# Mutations of a helical minibinder against a bacterial four-helix bundle protein

The surface covered by the binder lay where the N-terminal segment of the target, a bacterial four-helix bundle protein, ran alongside its C-terminal helix. It combined nonpolar side chains with polar and basic ones. The binder was a 64-residue miniprotein that started out facing this surface mainly with its first helix.

Target sequence: MASDFRSLTVWQEARRLTVAVYEATKKFPKEEIFGLVSQLRRSAVSVVASIAEGYGRSLHKDRVQFLVIARGSMNETRTHILIASDLGYITEEEQDRLDKQYEVLTRQVNALITHIRKHANK

Starting binder sequence: PISPDLLIDAAIAILDKNGVEDDETMKYGLKLVAKYGKDARNIEEARNVIQKVVKILREKGLIQ

Backbone model:
Amino acid sequence: MASDFRSLTVWQEARRLTVAVYEATKKFPKEEIFGLVSQLRRSAVSVVASIAEGYGRSLHKDRVQFLVIARGSMNETRTHILIASDLGYITEEEQDRLDKQYEVLTRQVNALITHIRKHANK
Amino acid sequence: PISPDLLIDAAIAILDKNGVEDDETMKYGLKLVAKYGKDARNIEEARNVIQKVVKILREKGLIQ
């Protein structure tokens, strides 16, 4: 059994959501390829990468730092999804479904940050 | 034993899915998971412990 970052539930969910973002952006207008598509995909990948990078850190503060970065990237991704919906590139139903999944992930990351901080004072 | 990081990560996911949404109940649940799950040797044993913690929280009226 791998005991690396790939066993983390938050990583697995972030990865799945990143794939969902890539799928959702395939139908955006071609003029957005280097605009909203690029920005949205980059922020989604940053969530996954930041969670993985934090897992390998020995210091609690370093782990928290990367989880905070991941949380910021989730907020950025949620913002881009909302803008995509405002522009009509995805339906309100798709926006809501994606946003709720990122909300769940954010809640889990927040709980993890709180837990690590509590144990960092030991 | 399963790493503490993996235990807590799995616990957060399962507790959240079972209706633990407030910080104080999550802290309490994670305390119980750490106590009862510290000797879990794999993810399956960890999940079994976490489900027992869910039952305890439900019995105490902290979740539905």

Binding was never measured, and all structures and effects described here were computational predictions. Each trial introduced one mutation into the template, meaning the best design up to that point, and was compared with that template.

## 1. D5F

Binder D5, in helix 1, formed a salt bridge with target R63. The D5F variant's affinity was estimated to be higher than that of the starting design, and it became the template. The phenylalanine lay against target L8, Y55, R63, L112 and I116. Covering this largely nonpolar patch was probably worth more than the ion pair.

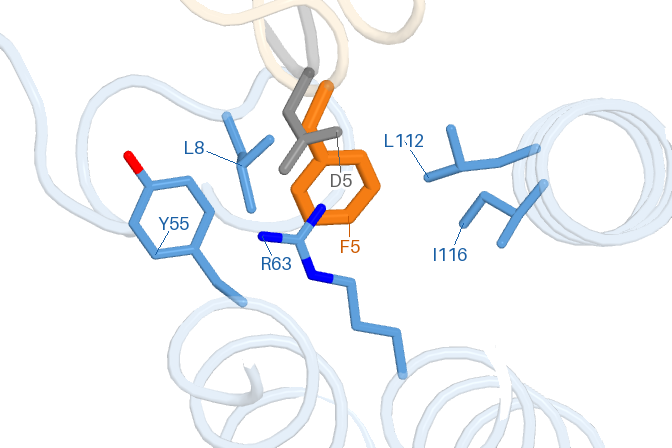
D5F among target L8, Y55, R63, L112 and I116, with the old side chain in gray, the new one in orange and target residues in blue. These views use one predicted model apiece and draw its polar contacts as dashes; only those that persist from model to model count as bonds in the text.

## 2. D9L

Binder D9, one turn further along, rested on target L8 and T9 and hydrogen-bonded to the T9 side chain and the backbone of T9 and V10. With D9L, predicted binding became far worse, and the template was kept. The variant could not be placed reliably on the target. Leucine cannot accept hydrogen bonds, so the mutation likely removed a polar anchor.

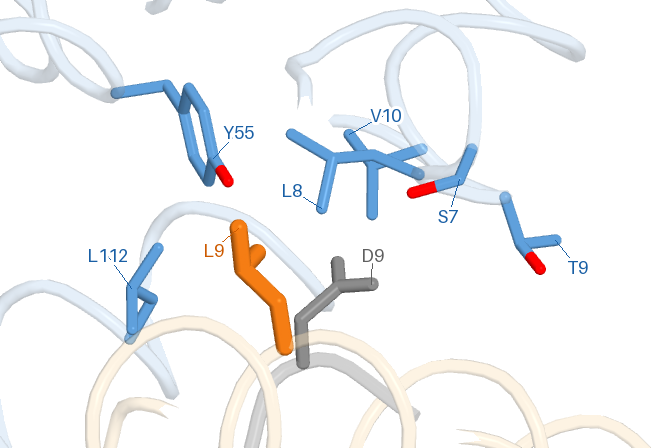
D9L with target L8, T9, V10 and L112.

## 3. D16N

Binder D16, late in helix 1, was paired with target R107 in a salt bridge. The binder with D16N was predicted to match the template, and the mutation was not retained. Asparagine only grazed target Q108, suggesting that the lost salt bridge had contributed little.

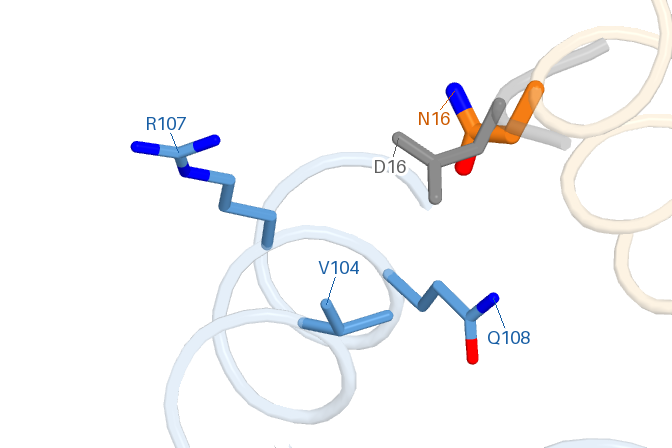
D16N with target V104, R107 and Q108.

## 4. K31D

Binder K31, in helix 2, had no consistent contact with the target. Model output for K31D indicated improved binding, and the mutation was carried forward. The aspartate formed a salt bridge with target K118, and binder I8 gained contact with target L112. Reversing the charge plausibly turned an unfavorable neighbor of K118 into a partner.

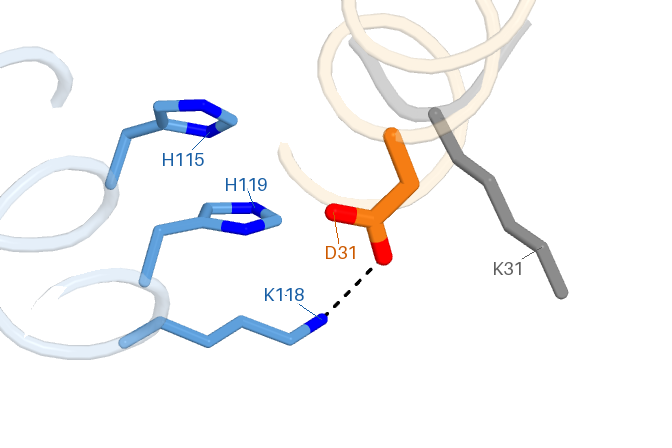
K31D with target H115, K118 and H119.

## 5. D16N

In the template carrying K31D, binder D16 hydrogen-bonded to target Q108 as well as pairing with R107. The D16N variant's affinity was estimated to be close to that of the template, which stayed in place. Only a marginal contact with Q108 remained, so neither polar interaction appeared essential.

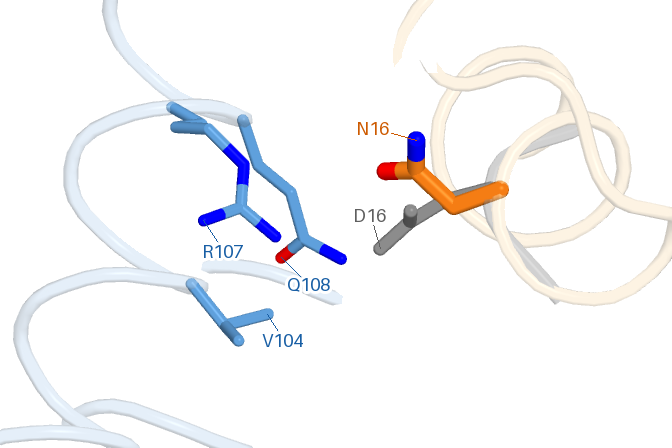
D16N beside target R107 and Q108.

## 6. D9E

D9E lengthened the binder side chain that hydrogen-bonded to target T9 and V10, while preserving its charge. Modelled binding fell sharply, and aspartate was retained. Glutamate still reached the backbone of both residues and contacted target L8, T9 and V10, but lost the bond to the T9 side chain. Elsewhere, binder I8 left target L112, while binder F5 and D16 gained packing against target I116 and Q108, respectively. The extra methylene may have shifted the helix, implying that this site depended on reach as well as charge.

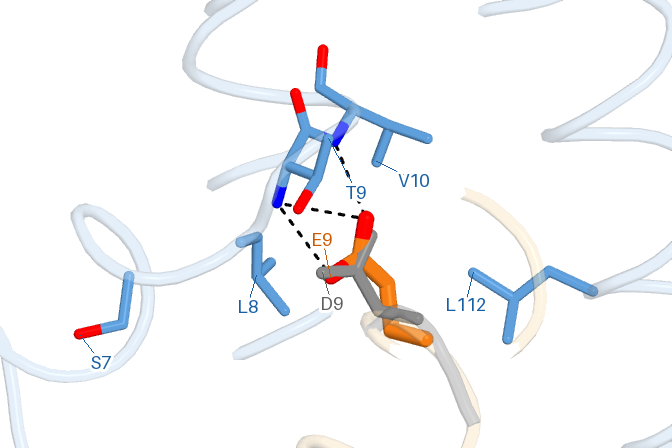
D9E with target L8, T9, V10 and L112.

## 7. A10R

Binder A10, in helix 1, made only glancing contact with target T9. The binder with A10R was predicted to outbind the template and replaced it. Arginine hydrogen-bonded to the backbone of target S7 and to T9. Its length probably brought donor groups within range of acceptors that alanine could not use.

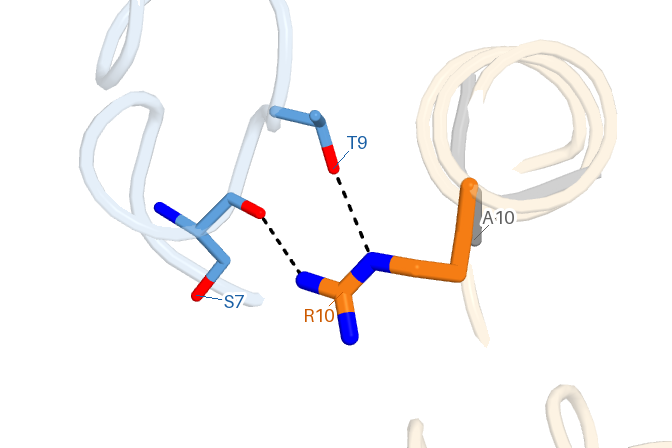
A10R with target S7 and T9.

## 8. F5A

Binder F5 at this stage sat against target L8, Y55, R63, L67 and L112. For F5A, the model returned severely impaired binding, and the mutation was dropped. Alanine scarcely reached L8, Y55 and R63, and binder I8 lost contact with target L112. A methyl group was presumably too small to cover the patch.

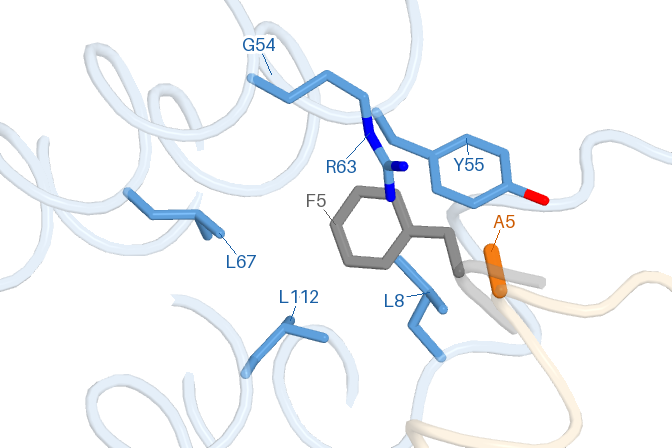
F5A with target L8, Y55, R63, L67 and L112.

## 9. E21Q

Binder E21, in the loop after helix 1, had no stable partner on the target. The estimated affinity of the E21Q variant was similar to that of the template, which was left unchanged. Glutamine merely brushed target R107, consistent with a peripheral position where the charge mattered little.

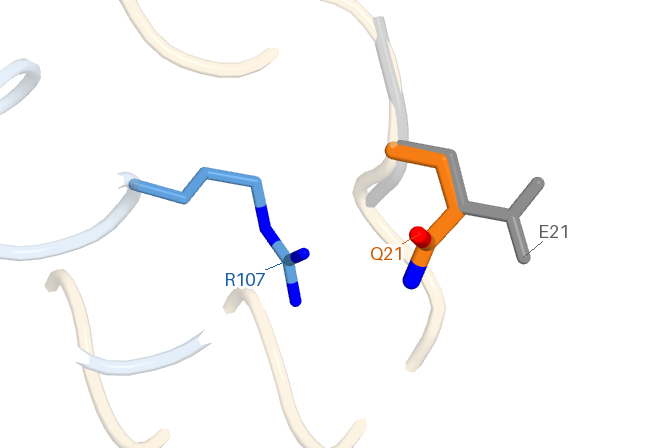
E21Q with target R107.

## 10. F5I

F5I exchanged the binder's aromatic ring, which touched target L8, Y55, R63, L67 and L112, for a branched aliphatic group. Predicted binding stayed about where it was, and phenylalanine was kept. Isoleucine contacted target Y55, R63 and I116. Taken with the alanine result, this suggested a need for some nonpolar bulk, though not necessarily a ring.

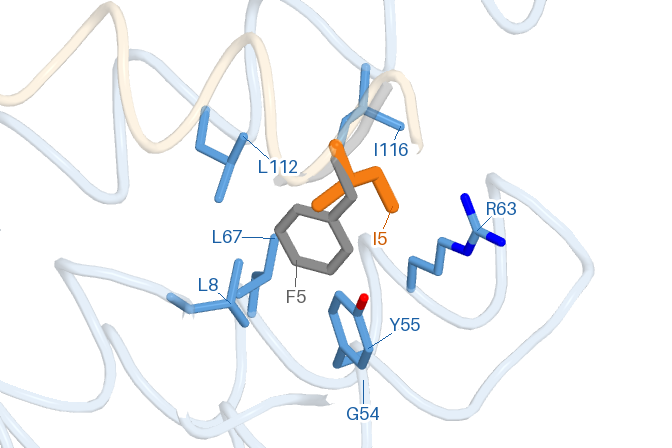
F5I with target L8, Y55, R63, L67, L112 and I116.

## 11. D16N

With A10R in the template, binder D16 still held its salt bridge to target R107 and its hydrogen bond to Q108. The binder with D16N was computed to be on a par with the template and was not adopted. This time asparagine preserved a hydrogen bond to Q108. The negative charge again seemed dispensable.

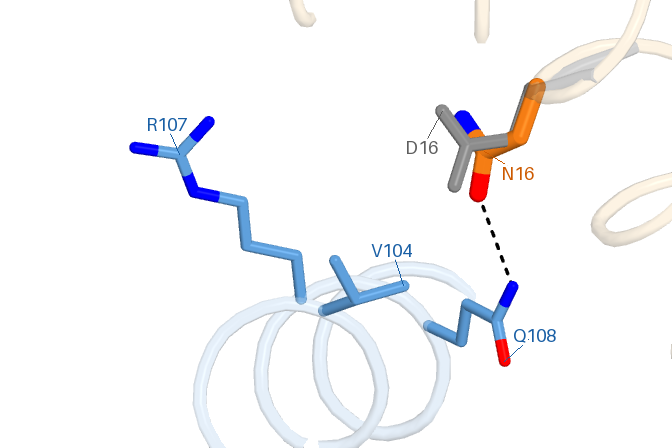
D16N near target V104, R107 and Q108.

## 12. L6Q

Binder L6, early in helix 1, leaned on target S7 and L8. Model output for L6Q showed impaired binding, so leucine remained. Glutamine hydrogen-bonded to S7 but gave up the packing. Binder F5 also lost contact with target L67, and binder R10 lost its bond to target T9. The new polar contact apparently did not make up for a looser fit around it.

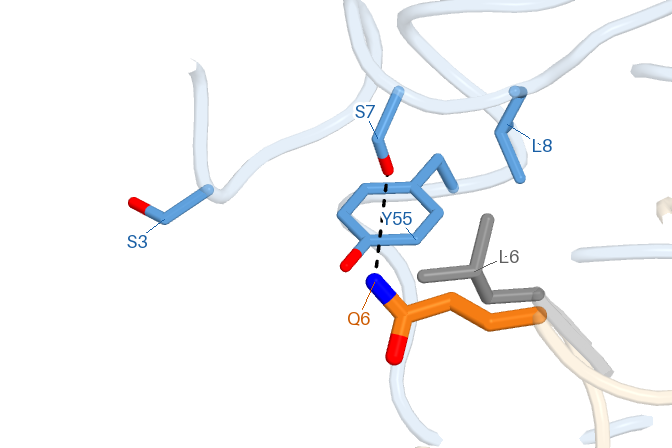
L6Q with target S3, S7, L8 and Y55.

## 13. K27S

Binder K27, in helix 2, was just within reach of target K118. The K27S variant's affinity was estimated to exceed that of the template, and the mutation was incorporated. Serine formed a hydrogen bond with K118. As at binder position 31, the gain may have come from both removing a like charge and supplying a partner for the target lysine.

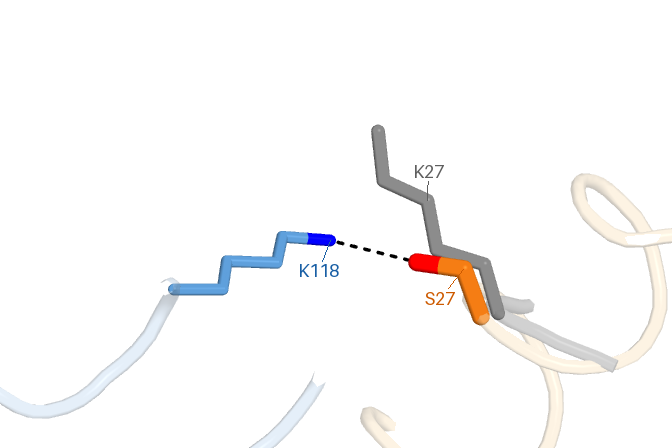
K27S with target K118.

## 14. D16Q

D16Q put a longer, neutral amide in place of the binder aspartate that engaged target R107 and Q108. Computed binding was essentially unchanged, and the template stood. Glutamine both lay against Q108 and hydrogen-bonded to it, without the salt bridge. Like asparagine, it seemed to offer polar contacts of about the same value as those of aspartate.

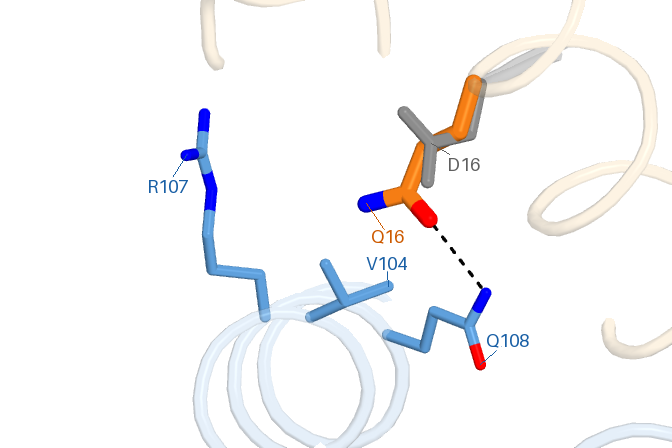
D16Q with target V104, R107 and Q108.

## 15. D16I

D16I removed the polar group through which the same binder residue bonded to target R107 and Q108. This binder was predicted to outperform the template and took its place. Isoleucine packed against both residues, and the backbone of binder V20 gained a hydrogen bond to R107, while binder R10 lost its bond to target T9. Arginine and glutamine have aliphatic stems, which a nonpolar side chain may have covered at a lower desolvation cost than the polar alternatives.

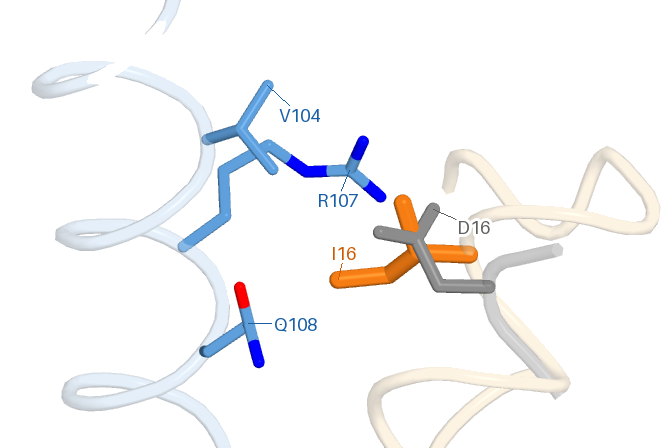
D16I with target V104, R107 and Q108.

## 16. V20W

Binder V20, in the loop after helix 1, engaged target R107 through a backbone hydrogen bond. For V20W, the model reported weaker binding, and valine was kept. Tryptophan maintained that bond and added packing against R107, so the contacts did not explain the decline.

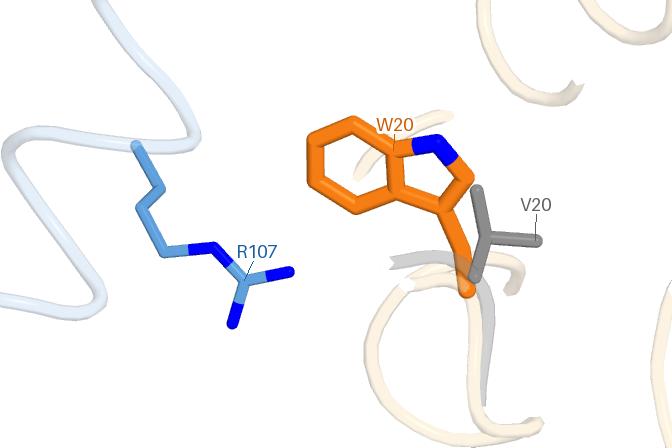
V20W with target R107.

## 17. F5V

Binder F5 now contacted target Y55, R63, L67, L112 and I116. The F5V variant's affinity was estimated to be near that of the template, and the mutation was not taken up. Valine rested only on Y55. A branched nonpolar side chain appeared sufficient, although the contacts left it unclear why so much lost packing cost so little.

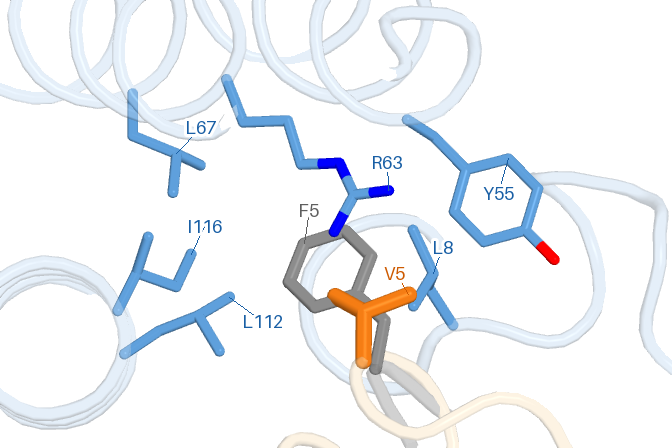
F5V with target L8, Y55, R63, L67, L112 and I116.

## The final design and the preferences of the target

The best design in the series combined D5F+A10R+D16I+K27S+K31D. Its predicted binding was far better than that of the starting design, and its interface was modelled with confidence.

Final binder sequence: PISPFLLIDRAIAILIKNGVEDDETMSYGLDLVAKYGKDARNIEEARNVIQKVVKILREKGLIQ

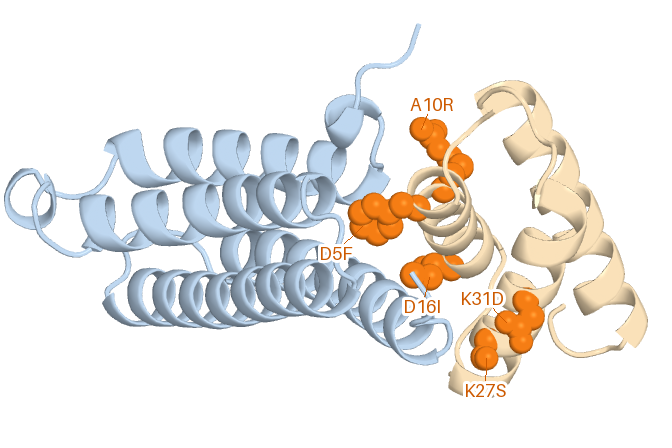
The final complex, with the target in pale blue, the binder in pale orange and the side chains that differ from the start as orange spheres.

The predictions favored an interface anchored by binder positions 5 and 9 in helix 1. Position 9 called for aspartate, bonded to the backbone of target T9 and V10 and to the T9 side chain. Position 5 called for a hydrophobic residue larger than alanine against target Y55 and its neighbors, with phenylalanine, isoleucine and valine performing alike. Around these anchors, the predictions preferred leucine at binder position 6 against target S7 and L8, and arginine at position 10 reaching the S7 backbone. At position 16, isoleucine against target R107 and Q108 was preferred to an acid or an amide. Binder I8, I12, A13 and L30 also packed against the target but were not varied.

In helix 2, the predictions favored partners for target K118: serine at binder position 27 and aspartate at 31, the latter also hydrogen-bonded to target H119 in the final model. They argued against lysine at either position, leucine or glutamate at 9, alanine or aspartate at 5, glutamine at 6 and tryptophan at 20. A basic target residue did not always call for an acid, since aspartate was favored opposite K118, whereas nonpolar packing was favored beside R63 and R107.